A helix-borne tryptophan marks one side of this site on the YgjP-like metallopeptidase domain-containing protein from unclassified Elusimicrobiota. Helical leucines and alanines and several loop segments complete the surface, and the binder is a nanobody. All structures and binding outcomes here are computed, not measured.

Target sequence: MLIASVAADEPLRAGLPEGDLVALFRARAEFWAPYLGVSFNRVSVKDQRTLWGSCTRAGNLNFSWRLALAPEAVLDYLVVHELAHRAQMNHSRRFWEVVERACPGHRTHRRWLRRNGPALFRAVKPD

Starting nanobody: QVQLQESGGGLVQAGGSLRLSCAASGSNFSISLTGWYRQAPGKQRELLASITKYDYTKYADSVKDRFTISRDNAKNTVYLQINSLKPEDTAVYYCNSLIVDESDNLAEYWGQGTQVTVSS

This is the structural model for those sequences.
């Protein structure tokens, strides 16, 4: 209860160093990982255009910086998505059951990314 | 329908300062990213600074010592403080914002620009 309340109200903007996108994504992964009953290793942020995120078997999470431009619910969906690979590496029915437990709106967020991906990729990257 | 309006330009002596404003107006929207650009006659438009809704900022090397970008979310306004102005800073300054509108669509918006003229 307390952890969920803090993350929901003030997820990442308070107390974070300005310009630290790794801290943004790490904080969301730290919030969701115990909810899903999984762990992760490292968080990295890249300027990639083919994948929004990835998860290695070692638990290394990687995210496109462009997700920081999306609505917060979409960013959280992607974090949940990559963490769910810690329970199931492929995109089976069981994988989606794990995602849905944390993010019942995941289909809406996937649709948003499909519709708005081109605009996100046109954004000029802040260094 | 979202609109961006720049203000704060004008004529200023070298060494002076201005604060440019980019105000967004419209129905139910969320600004994801705003950038300030400038274009002098005969030159290409250049990105000067940008700021995200999480207050992550970036600056072009040519201006990072003199320019500061900030935002006031309550006013839907992004500012560019431009200090120690030089004649070569003379240009039309534009804001550009990536905005999620009330239909949940992400789109790019430009203001019409504000002229900054620096006299020697």
């Amino acid at each position: 209860m307390l952890i969920a309340s803090v993350a929901a109200d003030e997820p990442l903007r308070a107390g974070l160093p300005e310009g630290d996108l790794v801290a943004l994504f790490r904080a969301r992964a730290e919030f969701w990982a115990p909810y899903l009953g999984v762990s992760f290793n490292r968080v990295s942020v890249k300027d990639q255009r083919t994948l929004w995120g990835s998860c290695t078997r070692a638990g290394n999470l990687n995210f496109s910086w462009r997700l920081a431009l999306a609505p917060e619910a979409v960013l959280d969906y992607l974090v949940v998505h990559e963490l769910a690979h810690r329970a199931q590496m492929n995109h089976s029915r069981r994988f989606w059951e794990v995602v849905e437990r944390a993010c019942p709106g995941h289909r809406t967020h996937r649709r948003w990314l499909r519709r708005n991906g081109p605009a996100l990729f046109r954004a000029v990257k802040p260094d | 329908q979202v609109q961006l309006q720049e203000s704060g330009g004008g004529l200023v002596q070298a060494g002076g300062s201005l604060r440019l404003s980019c105000a967004a107006s419209g129905s139910n929207f969320s600004i994801s990213l705003t950038g300030w650009y400038r274009q002098a006659p005969g030159k290409q438009r250049e990105l000067l600074a940008s700021i995200t809704k999480y207050d992550y900022t970036k600056y072009a090397d040519s201006v990072k010592d003199r320019f500061t970008i900030s935002r006031d979310n309550a006013k839907n306004t992004v500012y560019l403080q431009i200090n120690s102005l030089k004649p070569e800073d003379t240009a039309v300054y534009y804001c550009n914002s990536l905005i999620v509108d009330e239909s949940d669509n992400l789109a790019e918006y430009w203001g019409q620009g504000t002229q900054v003229t620096v006299s020697s």

Numbering runs sequentially along each chain, not by an antibody scheme. The tryptophan, target W112, faces the binder's CDR3, while CDR1 meets target L69 and CDR2 reaches the loops around target D20 and P126. Each mutant is compared with its parent, the best design up to that point.

## Mutant 1

The binder with Y56->R + K58->R is predicted to underperform the parent. In the parent's CDR2, Y56 lies along target E18 to L21 and hydrogen-bonds to the D20 backbone, while K58 rests against target P126 and D127. The mutant cannot be placed reliably, so its contacts are unknown. Despite the nearby acidic residues, arginine may replace the ring's packing poorly.

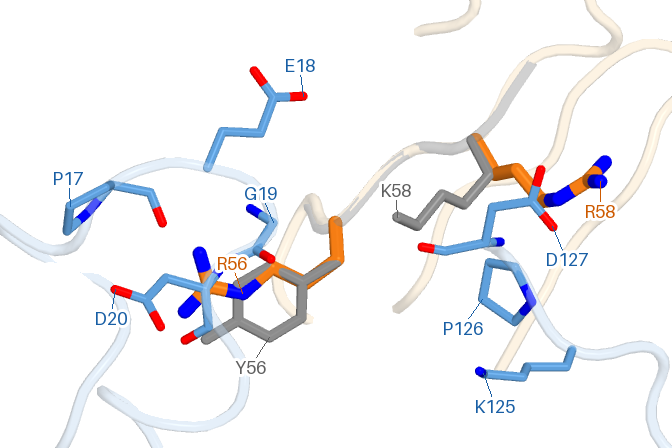
Y56->R + K58->R overlaid on the parent pose near target D20 and P126, with old side chains gray, new ones orange and target residues blue. In every panel, a dashed line is a polar contact in that particular model; the discussion ignores those that don't recur across predictions.

## Mutant 2

Consider S32->K + Y56->D, which is expected to worsen binding greatly. The parent's S32, in CDR1, touches target L69 and hydrogen-bonds to its backbone. No dependable pose emerges for the mutant. Lysine may be too long for this spot, and aspartate at 56 would put a negative charge beside target E18 and D20.

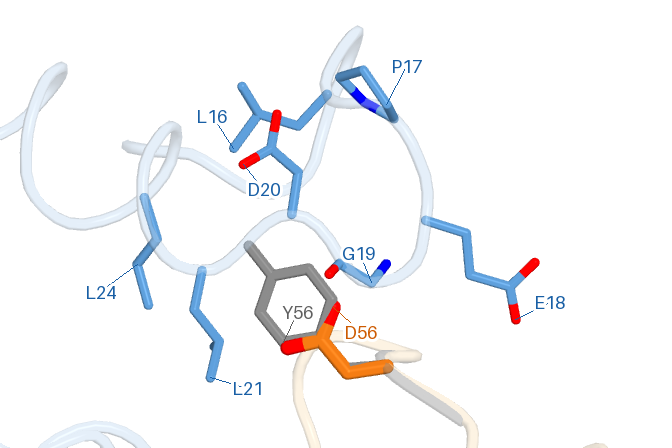
Y56->D overlaid on the parent pose near target E18, D20 and L21.

## Mutant 3

Y54->K + L98->I probably leaves the modelled binder holding the target less tightly. In the parent, Y54 of CDR2 covers target L24 and A68, and L98 of CDR3 meets target A123. The mutant's placement is uncertain. A charge on a nonpolar patch is a plausible cost, although the altered branching at 98 may also matter.

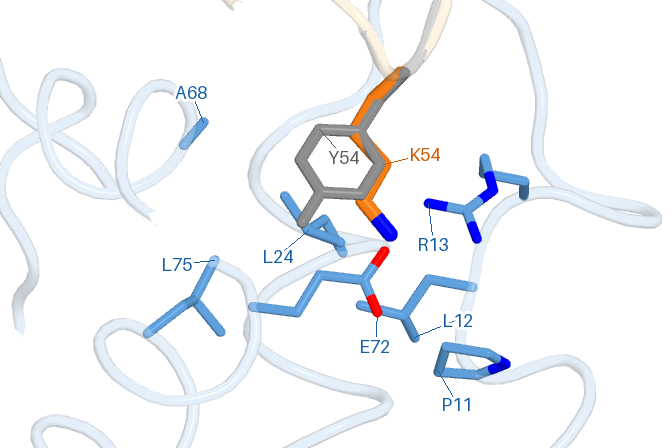
Y54->K overlaid on the parent pose near target L24, A68 and E72.

## Mutant 4

The binder with K58->R + L106->N falls far below the parent in predicted binding. The parent's L106, in CDR3, nestles among target W112, N116, A119 and L120, and its backbone hydrogen-bonds to N116. Polar asparagine would likely fill this largely hydrophobic surface poorly, but no reliable pose is available, and the arginine at 58 may share the blame.

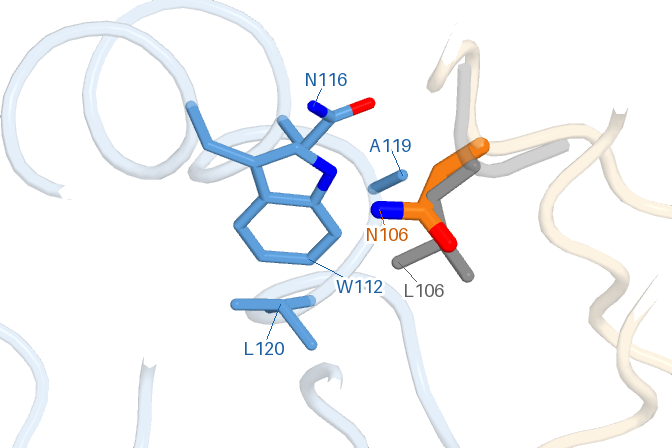
L106->N overlaid on the parent pose near target W112, N116, A119 and L120.

## Mutant 5

Consider D104->L + N105->Y, which tends to weaken predicted binding. In the parent's CDR3, the D104 backbone hydrogen-bonds to target W112 and R115, and N105 also bonds to R115. The mutant's contacts cannot be assigned with confidence. Bulkier, less polar side chains may disturb the loop and remove a favorable charge near R115.

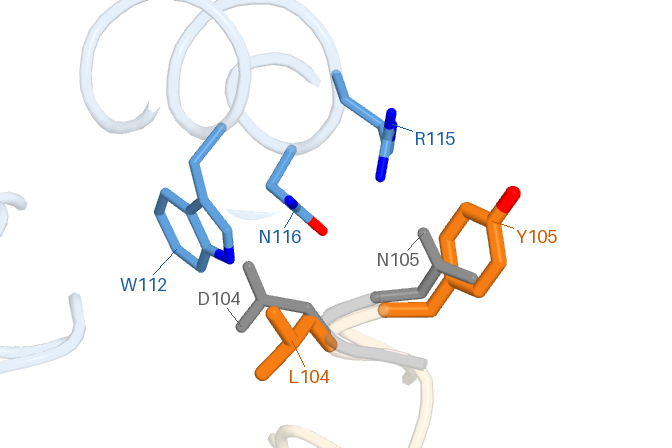
D104->L + N105->Y beside target W112, R115 and N116.

## Mutant 6

With Y56->R + N105->D, the binder is expected to hold the target less tightly. Aspartate could in principle turn the hydrogen bond with target R115 into a salt bridge, but no trustworthy pose shows this. Arginine again displaces the ring from target E18 to L21, making it a suspect, though it is never tested alone.

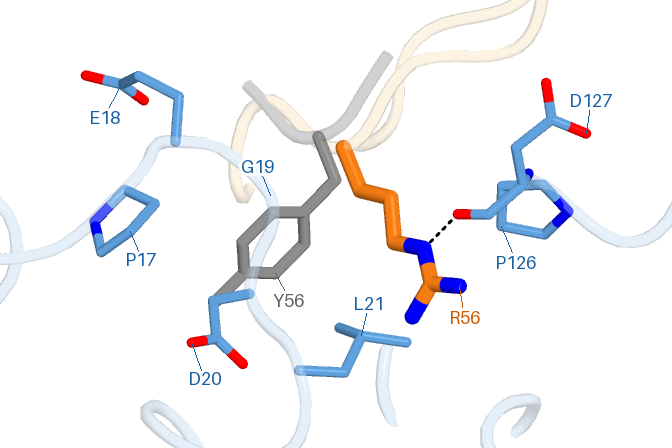
Y56->R beside target E18, G19, D20 and L21.

## Mutant 7

The binder with S30->R + T52->L is predicted to outbind the parent by a wide margin. In CDR1, S30 has no consistent target contact, and R30 only grazes target P71. In CDR2, T52 brushes target L69, whereas L52 sits against A68. Added hydrophobic packing is a reasonable explanation, but the whole pose shifts, and neither substitution can be credited separately. This mutant becomes the parent.

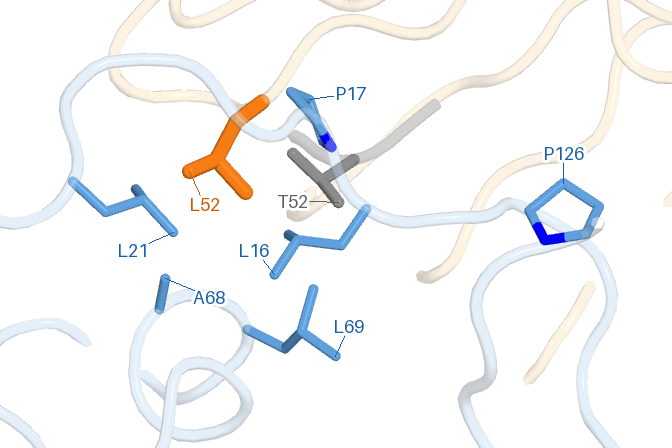
T52->L beside target L21, A68 and L69.

## Mutant 8

Consider Y56->I + V100->I, which improves computed binding. In the shifted pose, Y56 contacts target G19, D20, L21 and L24 and makes hydrogen bonds to the target backbone. I56 gives up those bonds and lies against P17, D20 and L21. In CDR3, V100 only skims target W112, while the longer I100 engages both W112 and P71. Binder K58 also gains contact with target G15 and L16.

Together with the arginine and aspartate mutants, this suggests that position 56 needs nonpolar surface more than a ring or hydroxyl. Both substitutions are carried forward.

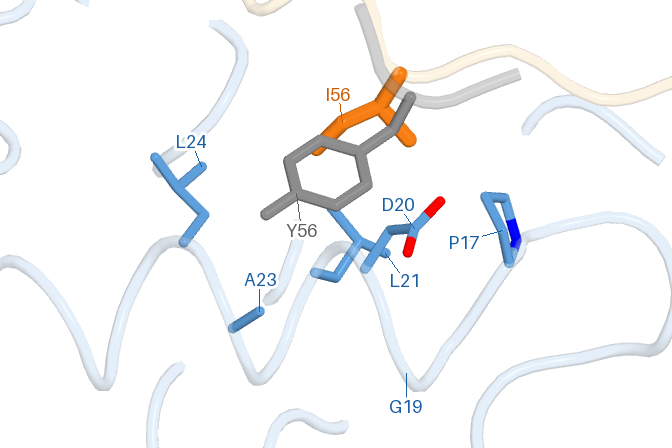
Y56->I beside target P17, D20 and L21.

## Mutant 9

L33->M + K58->E likely leaves the modelled binder gripping the target more tightly. M33 in CDR1 keeps the contact that L33 makes with target L69. K58 lies against target G15, L16, P17 and D127, whereas E58 meets K125 and P126 and forms a salt bridge with K125.

Framework L47 gains contact with target V124 and K125, binder L52 moves from target A68 to L69, and binder L98 loses L69. The new charge pair plausibly helps, although methionine may contribute too. This mutant is the new parent.

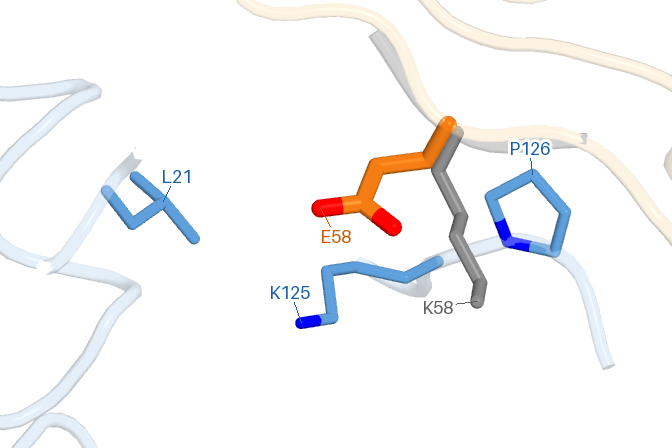
K58->E beside target K125 and P126, with the old binder overlaid on the new pose.

## Mutant 10

The binder with S50->F + K53->E is predicted to underperform the parent severely. In the parent's CDR2, S50 touches target P126 and K53 hydrogen-bonds to the target A70 backbone. The mutant has no well-defined placement. Phenylalanine may crowd the proline, and glutamate cannot donate a hydrogen bond to a backbone carbonyl as lysine can.

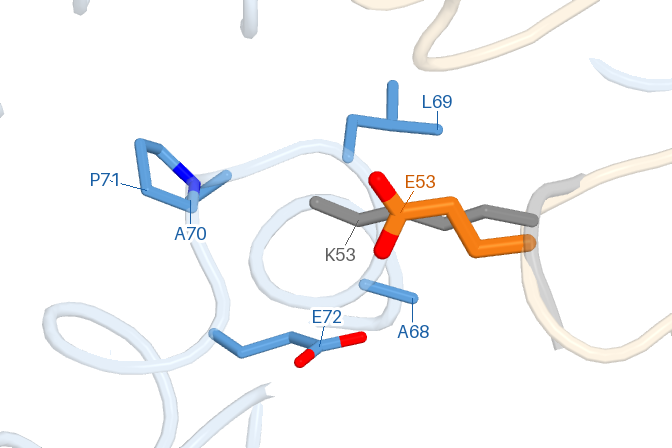
K53->E overlaid on the parent pose near target A70, P71 and E72.

## Mutant 11

Consider M33->F + D55->Y, which sharply worsens predicted binding. The pose changes, and F33 lies against target P118 and R122 instead of L69. D55 in CDR2 grazes target G19, but Y55 finds no lasting partner. Binder I100 also loses target W112. A rigid ring may fit poorly where leucine and methionine both reach L69, though the effect of Y55 cannot be separated.

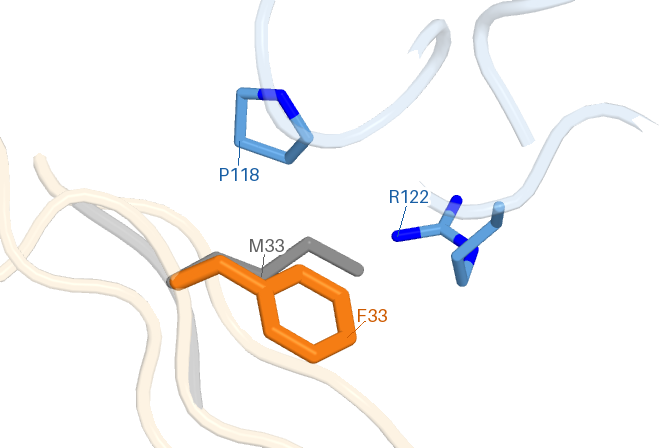
M33->F beside target P118 and R122, with the old binder overlaid on the new pose.

## Mutant 12

With Y54->R + N105->G, the binder is expected to bind far less tightly. The parent's Y54 spans target L24, A68 and E72, and N105 hydrogen-bonds to target R115. The mutant's pose is unresolved. As with lysine earlier, a positive charge seems a poor replacement for the ring at 54, even near E72, and glycine may loosen CDR3.

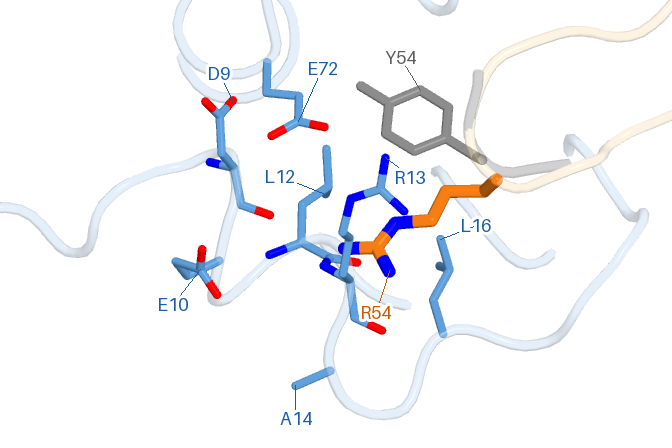
Y54->R overlaid on the parent pose near target R13, L16 and E72.

## Mutant 13

The binder with S32->T + N105->K roughly matches the parent in predicted binding. T32 still touches target L69 but lacks the hydrogen bond to its backbone. K105 gives up the bond to target R115 and only brushes N116. Meanwhile, the binder Y54 backbone gains a hydrogen bond to the target G19 backbone, which may compensate. Neither lost bond appears essential, and the parent is retained.

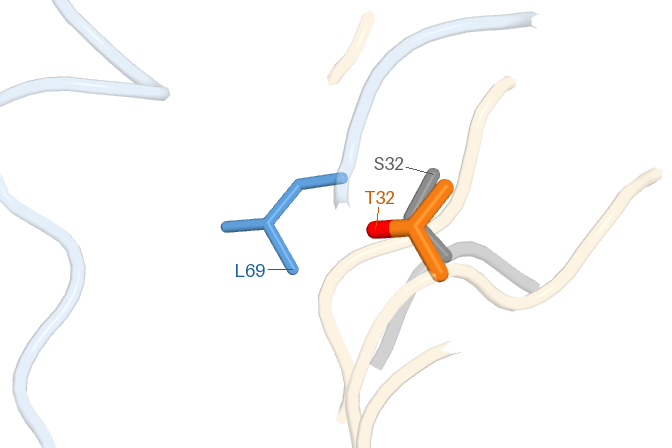
S32->T beside target L69.

## Mutant 14

Consider K53->D + I100->V, which is predicted to weaken binding greatly. Aspartate removes the donor to the target A70 backbone and places an acid near target E72. Valine shortens the side chain that reaches target P71 and W112. Without a credible pose, either loss could be responsible.

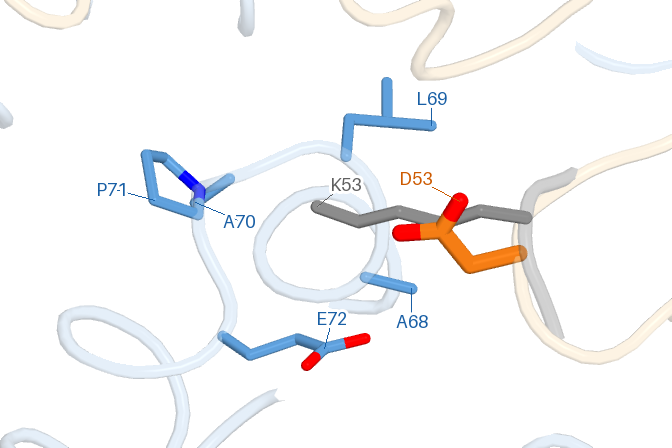
K53->D overlaid on the parent pose near target A70, P71 and E72.

## Mutant 15

K53->L + E58->N probably leaves the modelled binder much more weakly bound. L53 loses the hydrogen bond to the target A70 backbone and makes only glancing contact with A68 and A70. N58 stays against target K125 and P126 but cannot form the salt bridge. Binder Y54 loses target A68, and a new hydrogen bond from binder D104 to target W112 evidently does not make up the difference. The lost polar interactions are the likely cause, in unknown proportion.

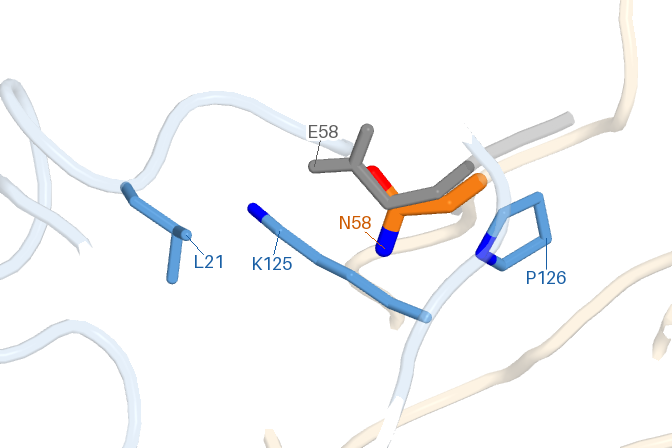
E58->N beside target L21, K125 and P126.

## Final design and site preferences

The best design is mutant 9, carrying S30->R + L33->M + T52->L + Y56->I + K58->E + V100->I. Its modelled interface is confident, and its predicted binding is far better than that of the starting nanobody.

Final sequence: QVQLQESGGGLVQAGGSLRLSCAASGSNFRISMTGWYRQAPGKQRELLASILKYDITEYADSVKDRFTISRDNAKNTVYLQINSLKPEDTAVYYCNSLIIDESDNLAEYWGQGTQVTVSS

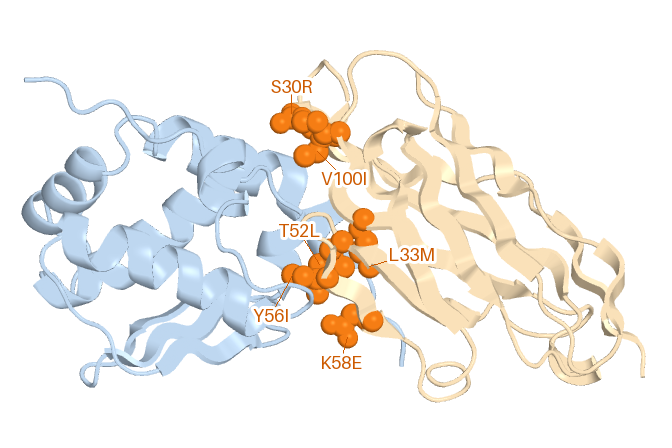
The final complex, with the target pale blue, the binder pale orange and side chains that differ from the start as orange spheres.

Because substitutions come in pairs, preferences at single positions are inferences. The predictions favor nonpolar, non-aromatic side chains over much of the interface: binder M33 and L52 against target L69, I56 along target G19 to L21, I100 between target P71 and W112, and L106 beside target A119 and L120. Binder Y54 is best kept over target L24 and A68, while L47 and L98 cover target A123 to P126.

The favored charges are specific: binder K53 as a donor to the target A70 backbone, E58 opposite target K125, and D104, which forms a salt bridge with target R115 in the final model. Position 32 appears to accept serine or threonine, and 105 asparagine or lysine. The predictions argue against replacing K53, and against charges at 54 or 56, arginine or asparagine at 58, phenylalanine at 33 or 50, and a polar side chain at 106.